Student: The target is 8-oxo-dGTP diphosphatase from a Planctomycetaceae bacterium.

Target sequence: MTKPTKIAIAVVKNGDRFLVGQRSQDQVLAGFWEFPGGKIEAGESDLEAAVRECFEETGVTVAAVGRYLTVEHSYKHGDLQLSFIACEPQTTSCALNQPFCWVDREQLAELAFPEANTAIVEQLRSQRDIVRPIRE

Starting minibinder sequence: SPSPSFRRLMRMLEILERQAAAGNIDERLIRRFDREYRRFAPSLSREELRELQRRFWAVMMMR

Modelled complex:
Amino acid sequence: MTKPTKIAIAVVKNGDRFLVGQRSQDQVLAGFWEFPGGKIEAGESDLEAAVRECFEETGVTVAAVGRYLTVEHSYKHGDLQLSFIACEPQTTSCALNQPFCWVDREQLAELAFPEANTAIVEQLRSQRDIVRPIRE
Amino acid sequence: SPSPSFRRLMRMLEILERQAAAGNIDERLIRRFDREYRRFAPSLSREELRELQRRFWAVMMMR
Repeated sequence: MTKPTKIAIAVVKNGDRFLVGQRSQDQVLAGFWEFPGGKIEAGESDLEAAVRECFEETGVTVAAVGRYLTVEHSYKHGDLQLSFIACEPQTTSCALNQPFCWVDREQLAELAFPEANTAIVEQLRSQRDIVRPIRE
Repeated sequence: SPSPSFRRLMRMLEILERQAAAGNIDERLIRRFDREYRRFAPSLSREELRELQRRFWAVMMMR
């Protein structure tokens, strides 16, 4: 019995735009789009991880405001649990780290995302912000 | 039958996946996989590419 590796993904919404980046031509999966995110560290909540990874990767300071959904993703040598965290920017004056940019909601469905992101992209395309608030 | 290039890429992925599970991913092996993937991708089938892409993405998320 193996515990899944827990990943937090920051879904940063600014108006009707979302923060995503296109992988460069010198990377595997070149041309695919991605949300900022990464492994949840020991002693860290999924919310904290999403905020931290977003700043580290994109330079944007965000507040976590809720959770969209959780996805299980299984591979031969392990399982991933992806937490898609609803975030809002706290400042808009920071220069974005490449390759991140703001993309309109309507354009998300036309971008190539990794298979694991299919559920979140479909939810965002529907124009329904079904977010579980941060409440106990 | 699967190509020698696909088998080599899969062996590198298996190592990377074990390293990811152990928390000690070798960044040099990631870069080597990336170079060989791009080099041999045109000779791989769609299904082979999808499998490599799916598994490598998971490794990248565990970094």

Tutor: Every structure here, and every gain, loss or tie in binding, is computed rather than measured.

Student: Does R38K give the target a stronger partner than the starting sequence?

Tutor: No, an equivalent one is predicted. Arg38, on the binder's second helix, rests against the target's Asp26 and hydrogen-bonds to its backbone. Lysine reaches the backbone of Gln25 and Gln27 instead, apparently an even trade. The starting sequence remains the parent sequence, the best so far.

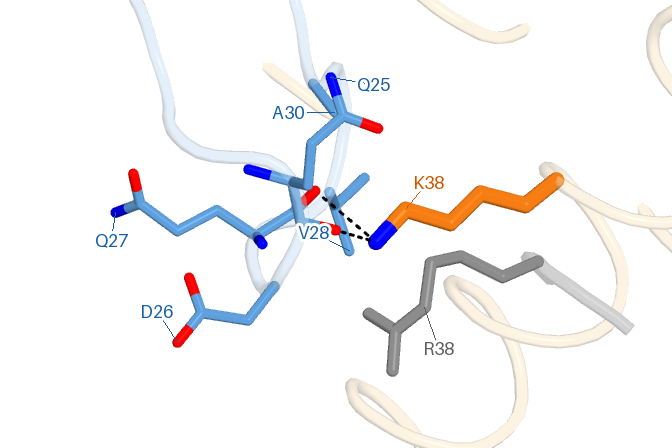
R38K near target residues Gln25, Asp26 and Gln27, with the old side chain gray, the new one orange and the target blue. Dashes in these pictures mark polar contacts in a single prediction; a bond that most other predictions lack is treated as absent in the text.

Student: Which binds more strongly, R54K or the parent sequence?

Tutor: Neither; they look equivalent in the model. Arg54, on the binder's third helix, donates a hydrogen bond to the backbone of the target's Ser74. Lysine gives that up and only grazes the target's Glu115, so the bond seems dispensable.

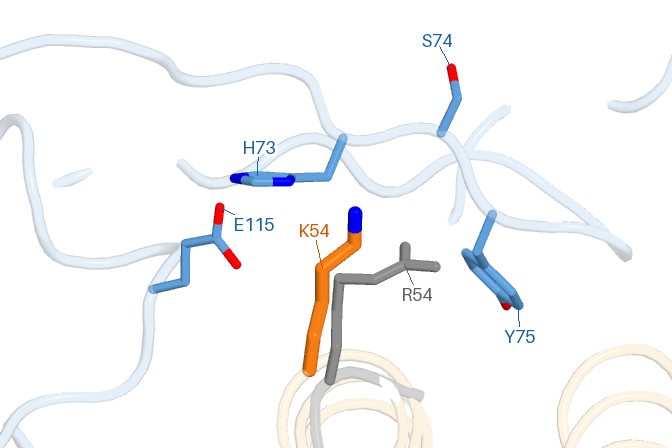
R54K beside the target's Ser74 and Glu115.

Student: Does binding get worse or better with E14S?

Tutor: Most likely neither, by the prediction. Glu14, on the binder's first helix, forms a salt bridge with the target's Lys76. Short, neutral serine hardly reaches Lys76 or His77. Such bridges often add little, because water already stabilizes both charges.

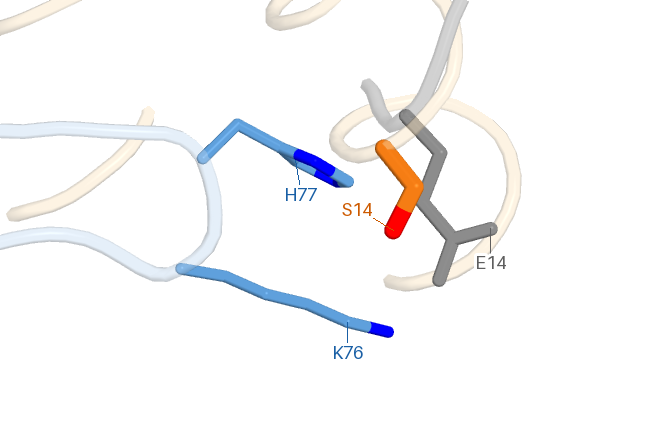
E14S with the target's Lys76 and His77.

Student: Is R18S+W57F worth making?

Tutor: Not for binding; no change is expected. Serine loses the contact between the binder's Arg18 and the target's His77. Trp57, on the third helix, sits among the target's Leu29, His73, Leu82, Pro114 and Ala116, and phenylalanine keeps all but Leu29. A smaller aromatic ring seems adequate for this largely nonpolar pocket.

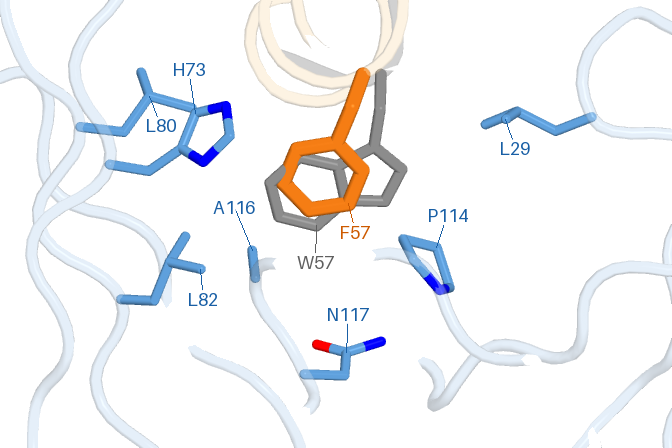
W57F among the target's Leu29, His73, Leu82, Pro114 and Ala116.

Student: Does E14Q leave the binder's affinity intact?

Tutor: Yes, predicted affinity is intact. Glutamine has glutamate's length without its charge, so the bridge to the target's Lys76 gives way to a glancing contact. As with serine, the loss appears cheap.

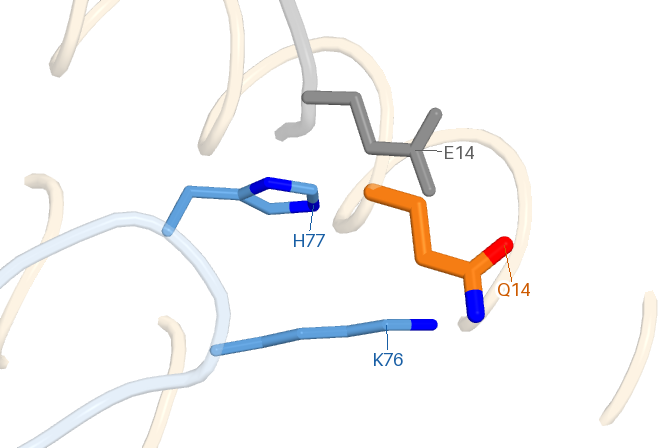
E14Q next to the target's Lys76 and His77.

Student: Does F56P hurt binding?

Tutor: Yes, it is predicted to hurt. The binder's Phe56 lies against the target's Val28, and with proline the model cannot place the binder reliably. Proline removes the aromatic ring and a backbone hydrogen-bond donor within the third helix. Either could matter, but there are no trustworthy new contacts to tell us.

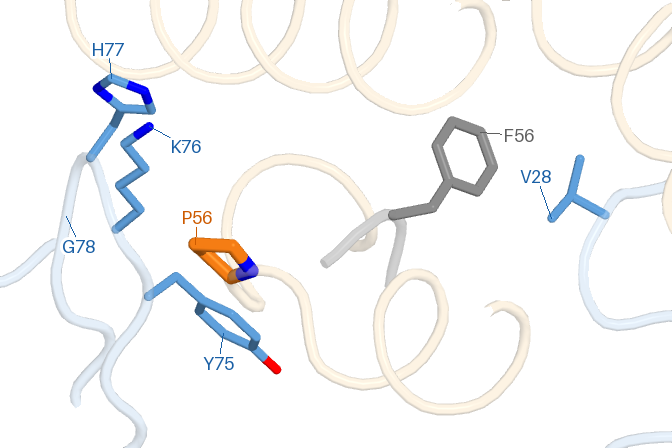
F56P laid onto the parent sequence's pose, with the target's Val28 and Tyr75 to Gly78.

Student: Does W57K give the target a stronger partner?

Tutor: No, a weaker one is predicted, again with an uncertain pose. Lysine would bring a charge to where the binder's Trp57 meets the target's Leu29, Leu82, Pro114 and Ala116. Since phenylalanine is tolerated, I infer that this pocket prefers nonpolar bulk.

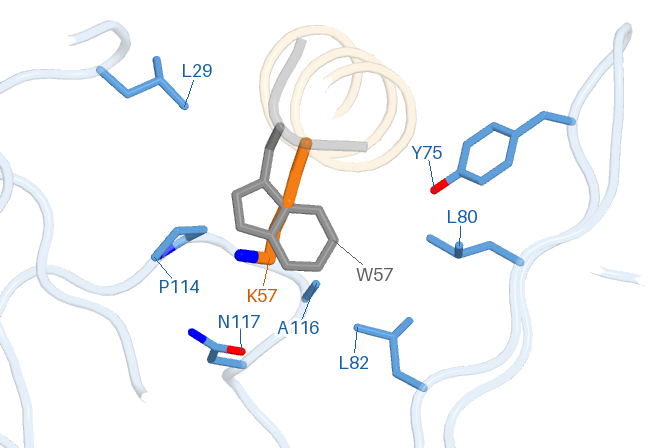
W57K with the target's Leu29, Leu82, Pro114 and Ala116.

Student: How does A58P rank against the parent sequence?

Tutor: They come out equivalent in predicted binding. The binder's Ala58 nestles against the target's Tyr75 and Leu80, and proline retains Leu80. Proline usually strains a helix, so the tie is surprising, and it cautions against blaming the F56P result on the backbone alone.

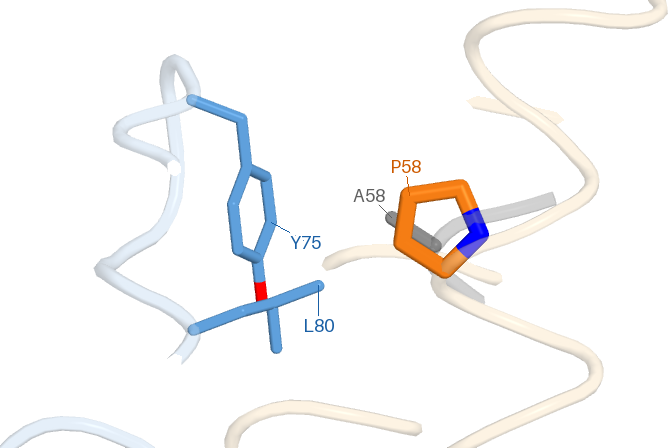
A58P beside the target's Tyr75 and Leu80.

Student: Is binding better or worse with R18K?

Tutor: Most likely neither, the model says. Lysine on the binder's first helix leans on the target's His77 just as arginine does. One long, positive side chain stands in for another.

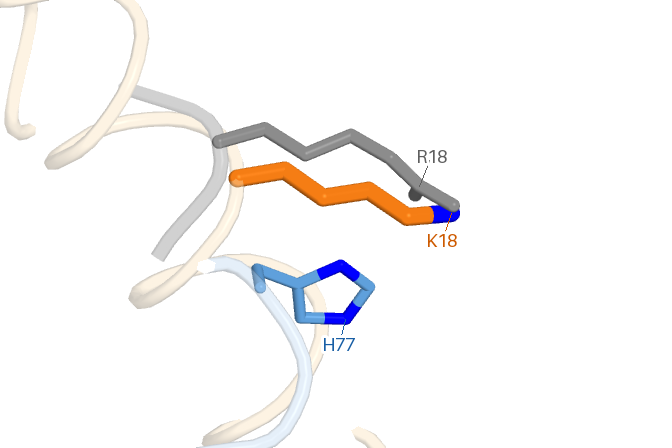
R18K with the target's His77.

Student: What about A58G, is that worthwhile?

Tutor: Not for binding, where no shift is expected. Without alanine's methyl group, the binder only skims the target's Tyr75 and Leu80 at this spot. Other contacts rearrange a little, and the methyl itself seems to contribute little.

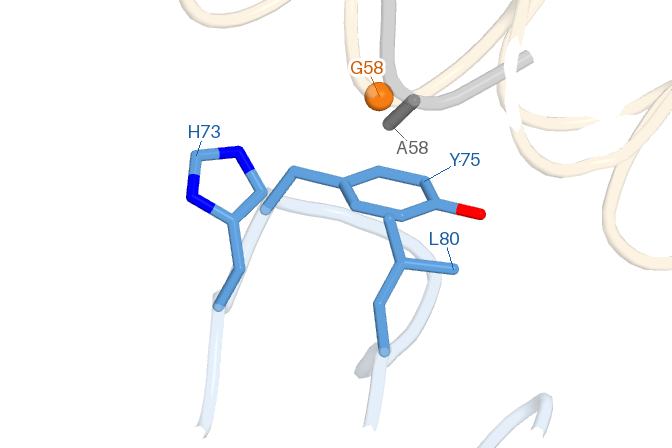
A58G near the target's His73, Tyr75 and Leu80.

Student: Does affinity survive R38S?

Tutor: Yes, computed affinity holds. Serine loses the contacts that the binder's Arg38 makes with the target's Asp26 and forms no lasting replacement. Together with R38K, this suggests a forgiving position.

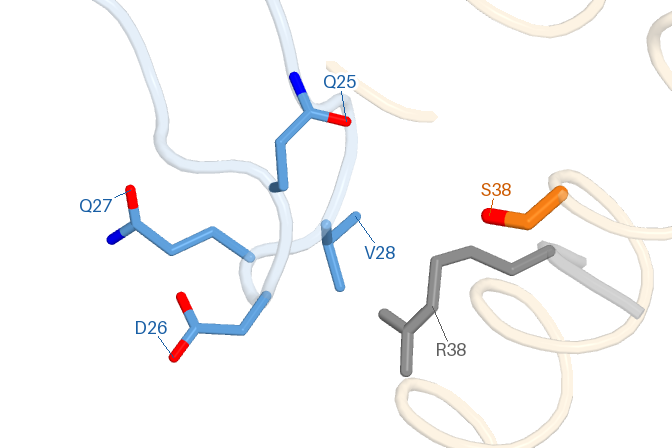
R38S facing the target's loop from Gln25 to Val28.

Student: Does E14A+R18L harm binding?

Tutor: No, predicted binding is essentially unchanged. Alanine drops the salt bridge to the target's Lys76, and leucine fails to keep arginine's contact with His77. Neither charge on the binder's first helix appears necessary. With no gain so far, the parent sequence is still the starting one.

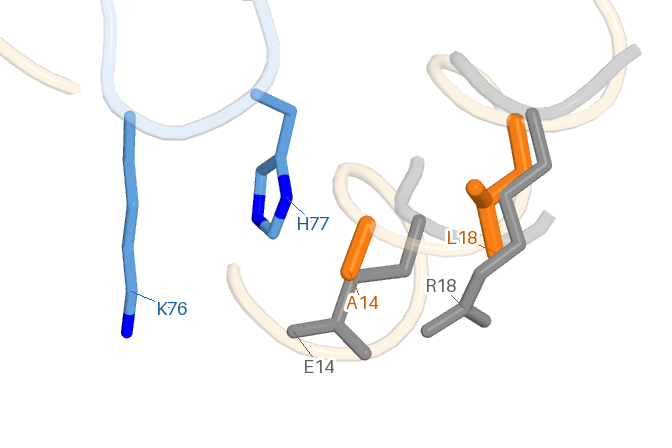
E14A+R18L with the target's Lys76 and His77.

Student: Does R55E make a stronger partner for the target?

Tutor: Yes, a far stronger one is predicted. The binder's Arg55 lies against the target's Lys76, putting like charges together. Glutamate packs against Tyr75 and Lys76, and hydrogen-bonds to the Lys76 backbone and to His77. The likely explanation is that it removes a repulsion and supplies the acceptor this loop can use.

The binder's first helix adjusts too: Met10 meets the target's Lys76 and Glu17 hydrogen-bonds to Tyr75, while Glu14 trades its salt bridge for contact with His77. R55E is carried forward into the parent sequence.

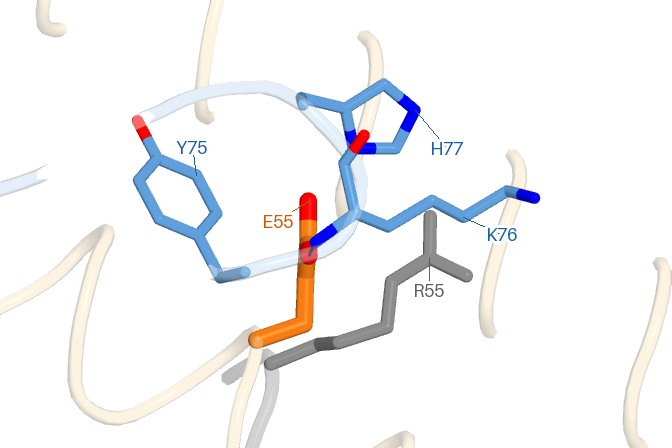
R55E with the target's Tyr75, Lys76 and His77.

Student: Which binds more strongly, R50K+M61N or this new parent sequence?

Tutor: The parent sequence, by a large predicted margin. Lysine loses the salt bridge that the binder's Arg50 now makes with the target's Glu115. The binder's Met61 packs against the target's Ile7, Ile9 and Gly37; asparagine keeps only Ile7 of these, though the backbone hydrogen bond to Lys39 survives. The neighboring Met62 also slips off the target's Thr5.

A short, polar side chain is a plausible misfit on these nonpolar strands, but the mutations come together, so neither can take the blame alone.

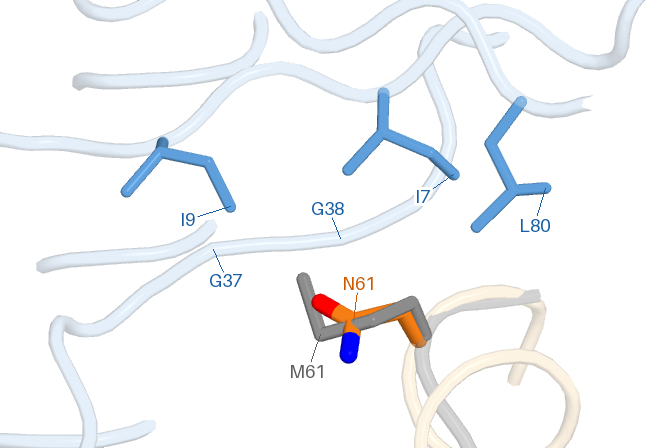
M61N among the target's Ile7, Ile9 and Gly37.

Student: Does binding get worse or better with E17W+D34K?

Tutor: Better, most likely, according to the prediction. The binder's Glu17 touches the target's Tyr75 and His77. Tryptophan gives up the hydrogen bond to Tyr75, but extends the packing to Gly78 and Leu80 and bonds to the His77 backbone. On the second helix, Lys34 loses aspartate's hydrogen bond to the backbone of the target's Val28 and scarcely meets that loop.

The broad ring covering more surface is the more apparent source of the gain, though no variant separates the pair. Both mutations join the parent sequence.

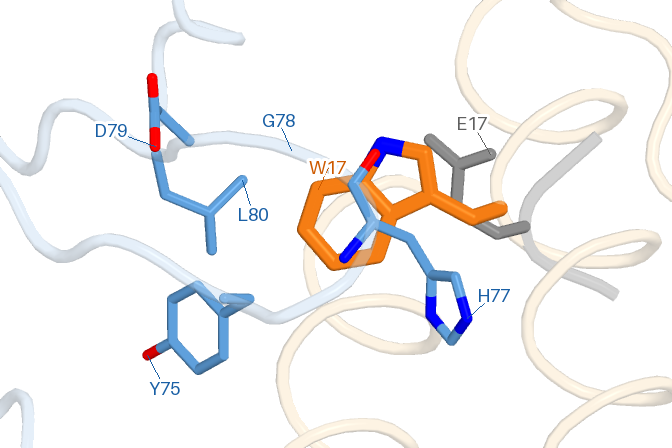
E17W with the target's Tyr75, His77, Gly78 and Leu80.

Student: Is R54Q worth making?

Tutor: Probably, yes; a gain in binding is predicted. In the current parent sequence, Arg54 bonds to the backbone of the target's Ser74, touches Tyr75 and forms a salt bridge with Glu115. Glutamine instead lies against Glu115 and hydrogen-bonds to its backbone. Meanwhile the binder's Arg50 regains the Glu115 salt bridge it lost in the previous trial, and Gln53 reaches the target's Phe32.

Perhaps a shorter, neutral side chain relieves competition between the arginines for Glu115. That would fit the earlier tie with lysine, which keeps the charge, although the parent sequence was different then. R54Q is kept.

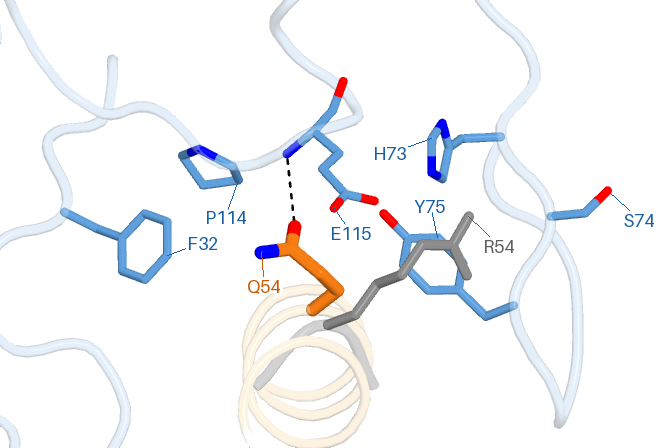
R54Q near the target's Phe32, Ser74, Tyr75 and Glu115.

Student: Does Y37F+R50E leave affinity intact?

Tutor: Yes, the modelled affinity is about the same. Phenylalanine rests on the target's Val28 as the binder's Tyr37 does, so the hydroxyl seems unneeded. Glutamate at binder position 50 loses the bridge to Glu115 and finds no stable partner.

That tolerance points toward M61N as the costlier half of R50K+M61N, and it suggests that the restored bridge alone doesn't explain the gain from R54Q. The parent sequence stays as it is.

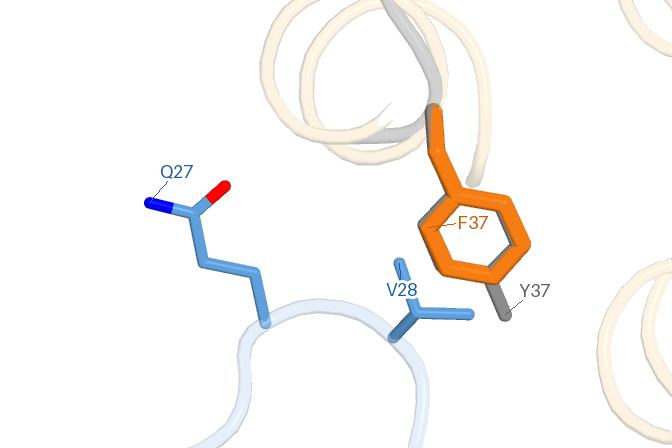
Y37F beside the target's Gln27 and Val28.

Student: Does E14Q hurt binding in the present parent sequence?

Tutor: No, computed binding is essentially unchanged. The binder's Glu14 now simply lies against the target's His77, and glutamine does the same. That contact apparently needs no charge.

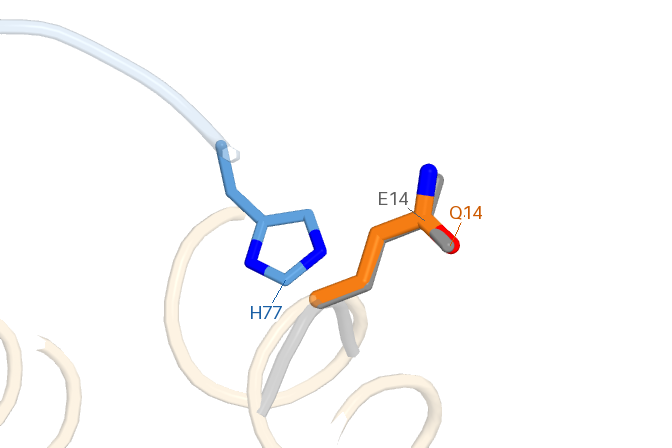
E14Q with the target's His77.

Student: So which design is best overall?

Tutor: The one carrying E17W+D34K+R54Q+R55E. It is predicted to bind far better than the starting sequence, and the model is confident about its interface.

Final sequence: SPSPSFRRLMRMLEILWRQAAAGNIDERLIRRFKREYRRFAPSLSREELRELQQEFWAVMMMR

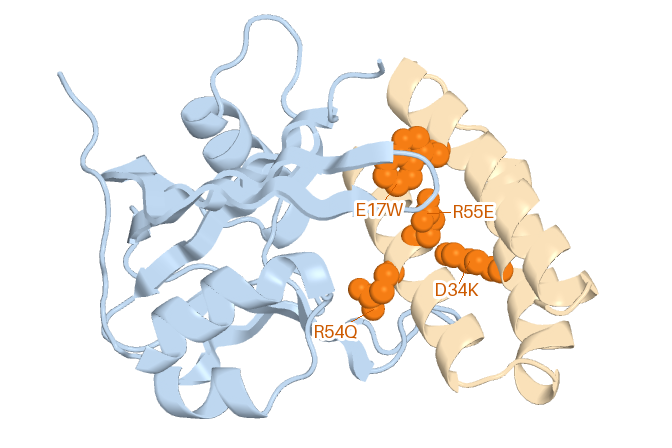
The whole final complex, with the target pale blue, the binder pale orange and the side chains that differ from the start as orange spheres.

Student: What does this target want from a binder?

Tutor: The predictions favor a third helix that combines nonpolar packing with well-placed hydrogen bonds. The clearest preference is for glutamate at binder position 55, bonding to the target's Lys76 and His77. Position 54 favors neutral glutamine against the backbone of the target's Glu115.

Binder position 57 suits an aromatic ring in the pocket around the target's Leu82, Pro114 and Ala116. Phe56 is worth keeping against the target's Val28 and Leu29, and Met61 probably is too, against Ile7 and Gly37. On the first helix, tryptophan at 17 appears to suit the target's stretch from Tyr75 to Leu80, though its gain is shared with D34K. Binder positions 14, 18, 38 and 58 accept every substitution tried, and the salt bridges from 14 and 50 look optional.

The predictions argue against arginine at binder position 55 facing the target's Lys76, lysine in the pocket at 57, proline at 56 and, less certainly, a short polar side chain at 61.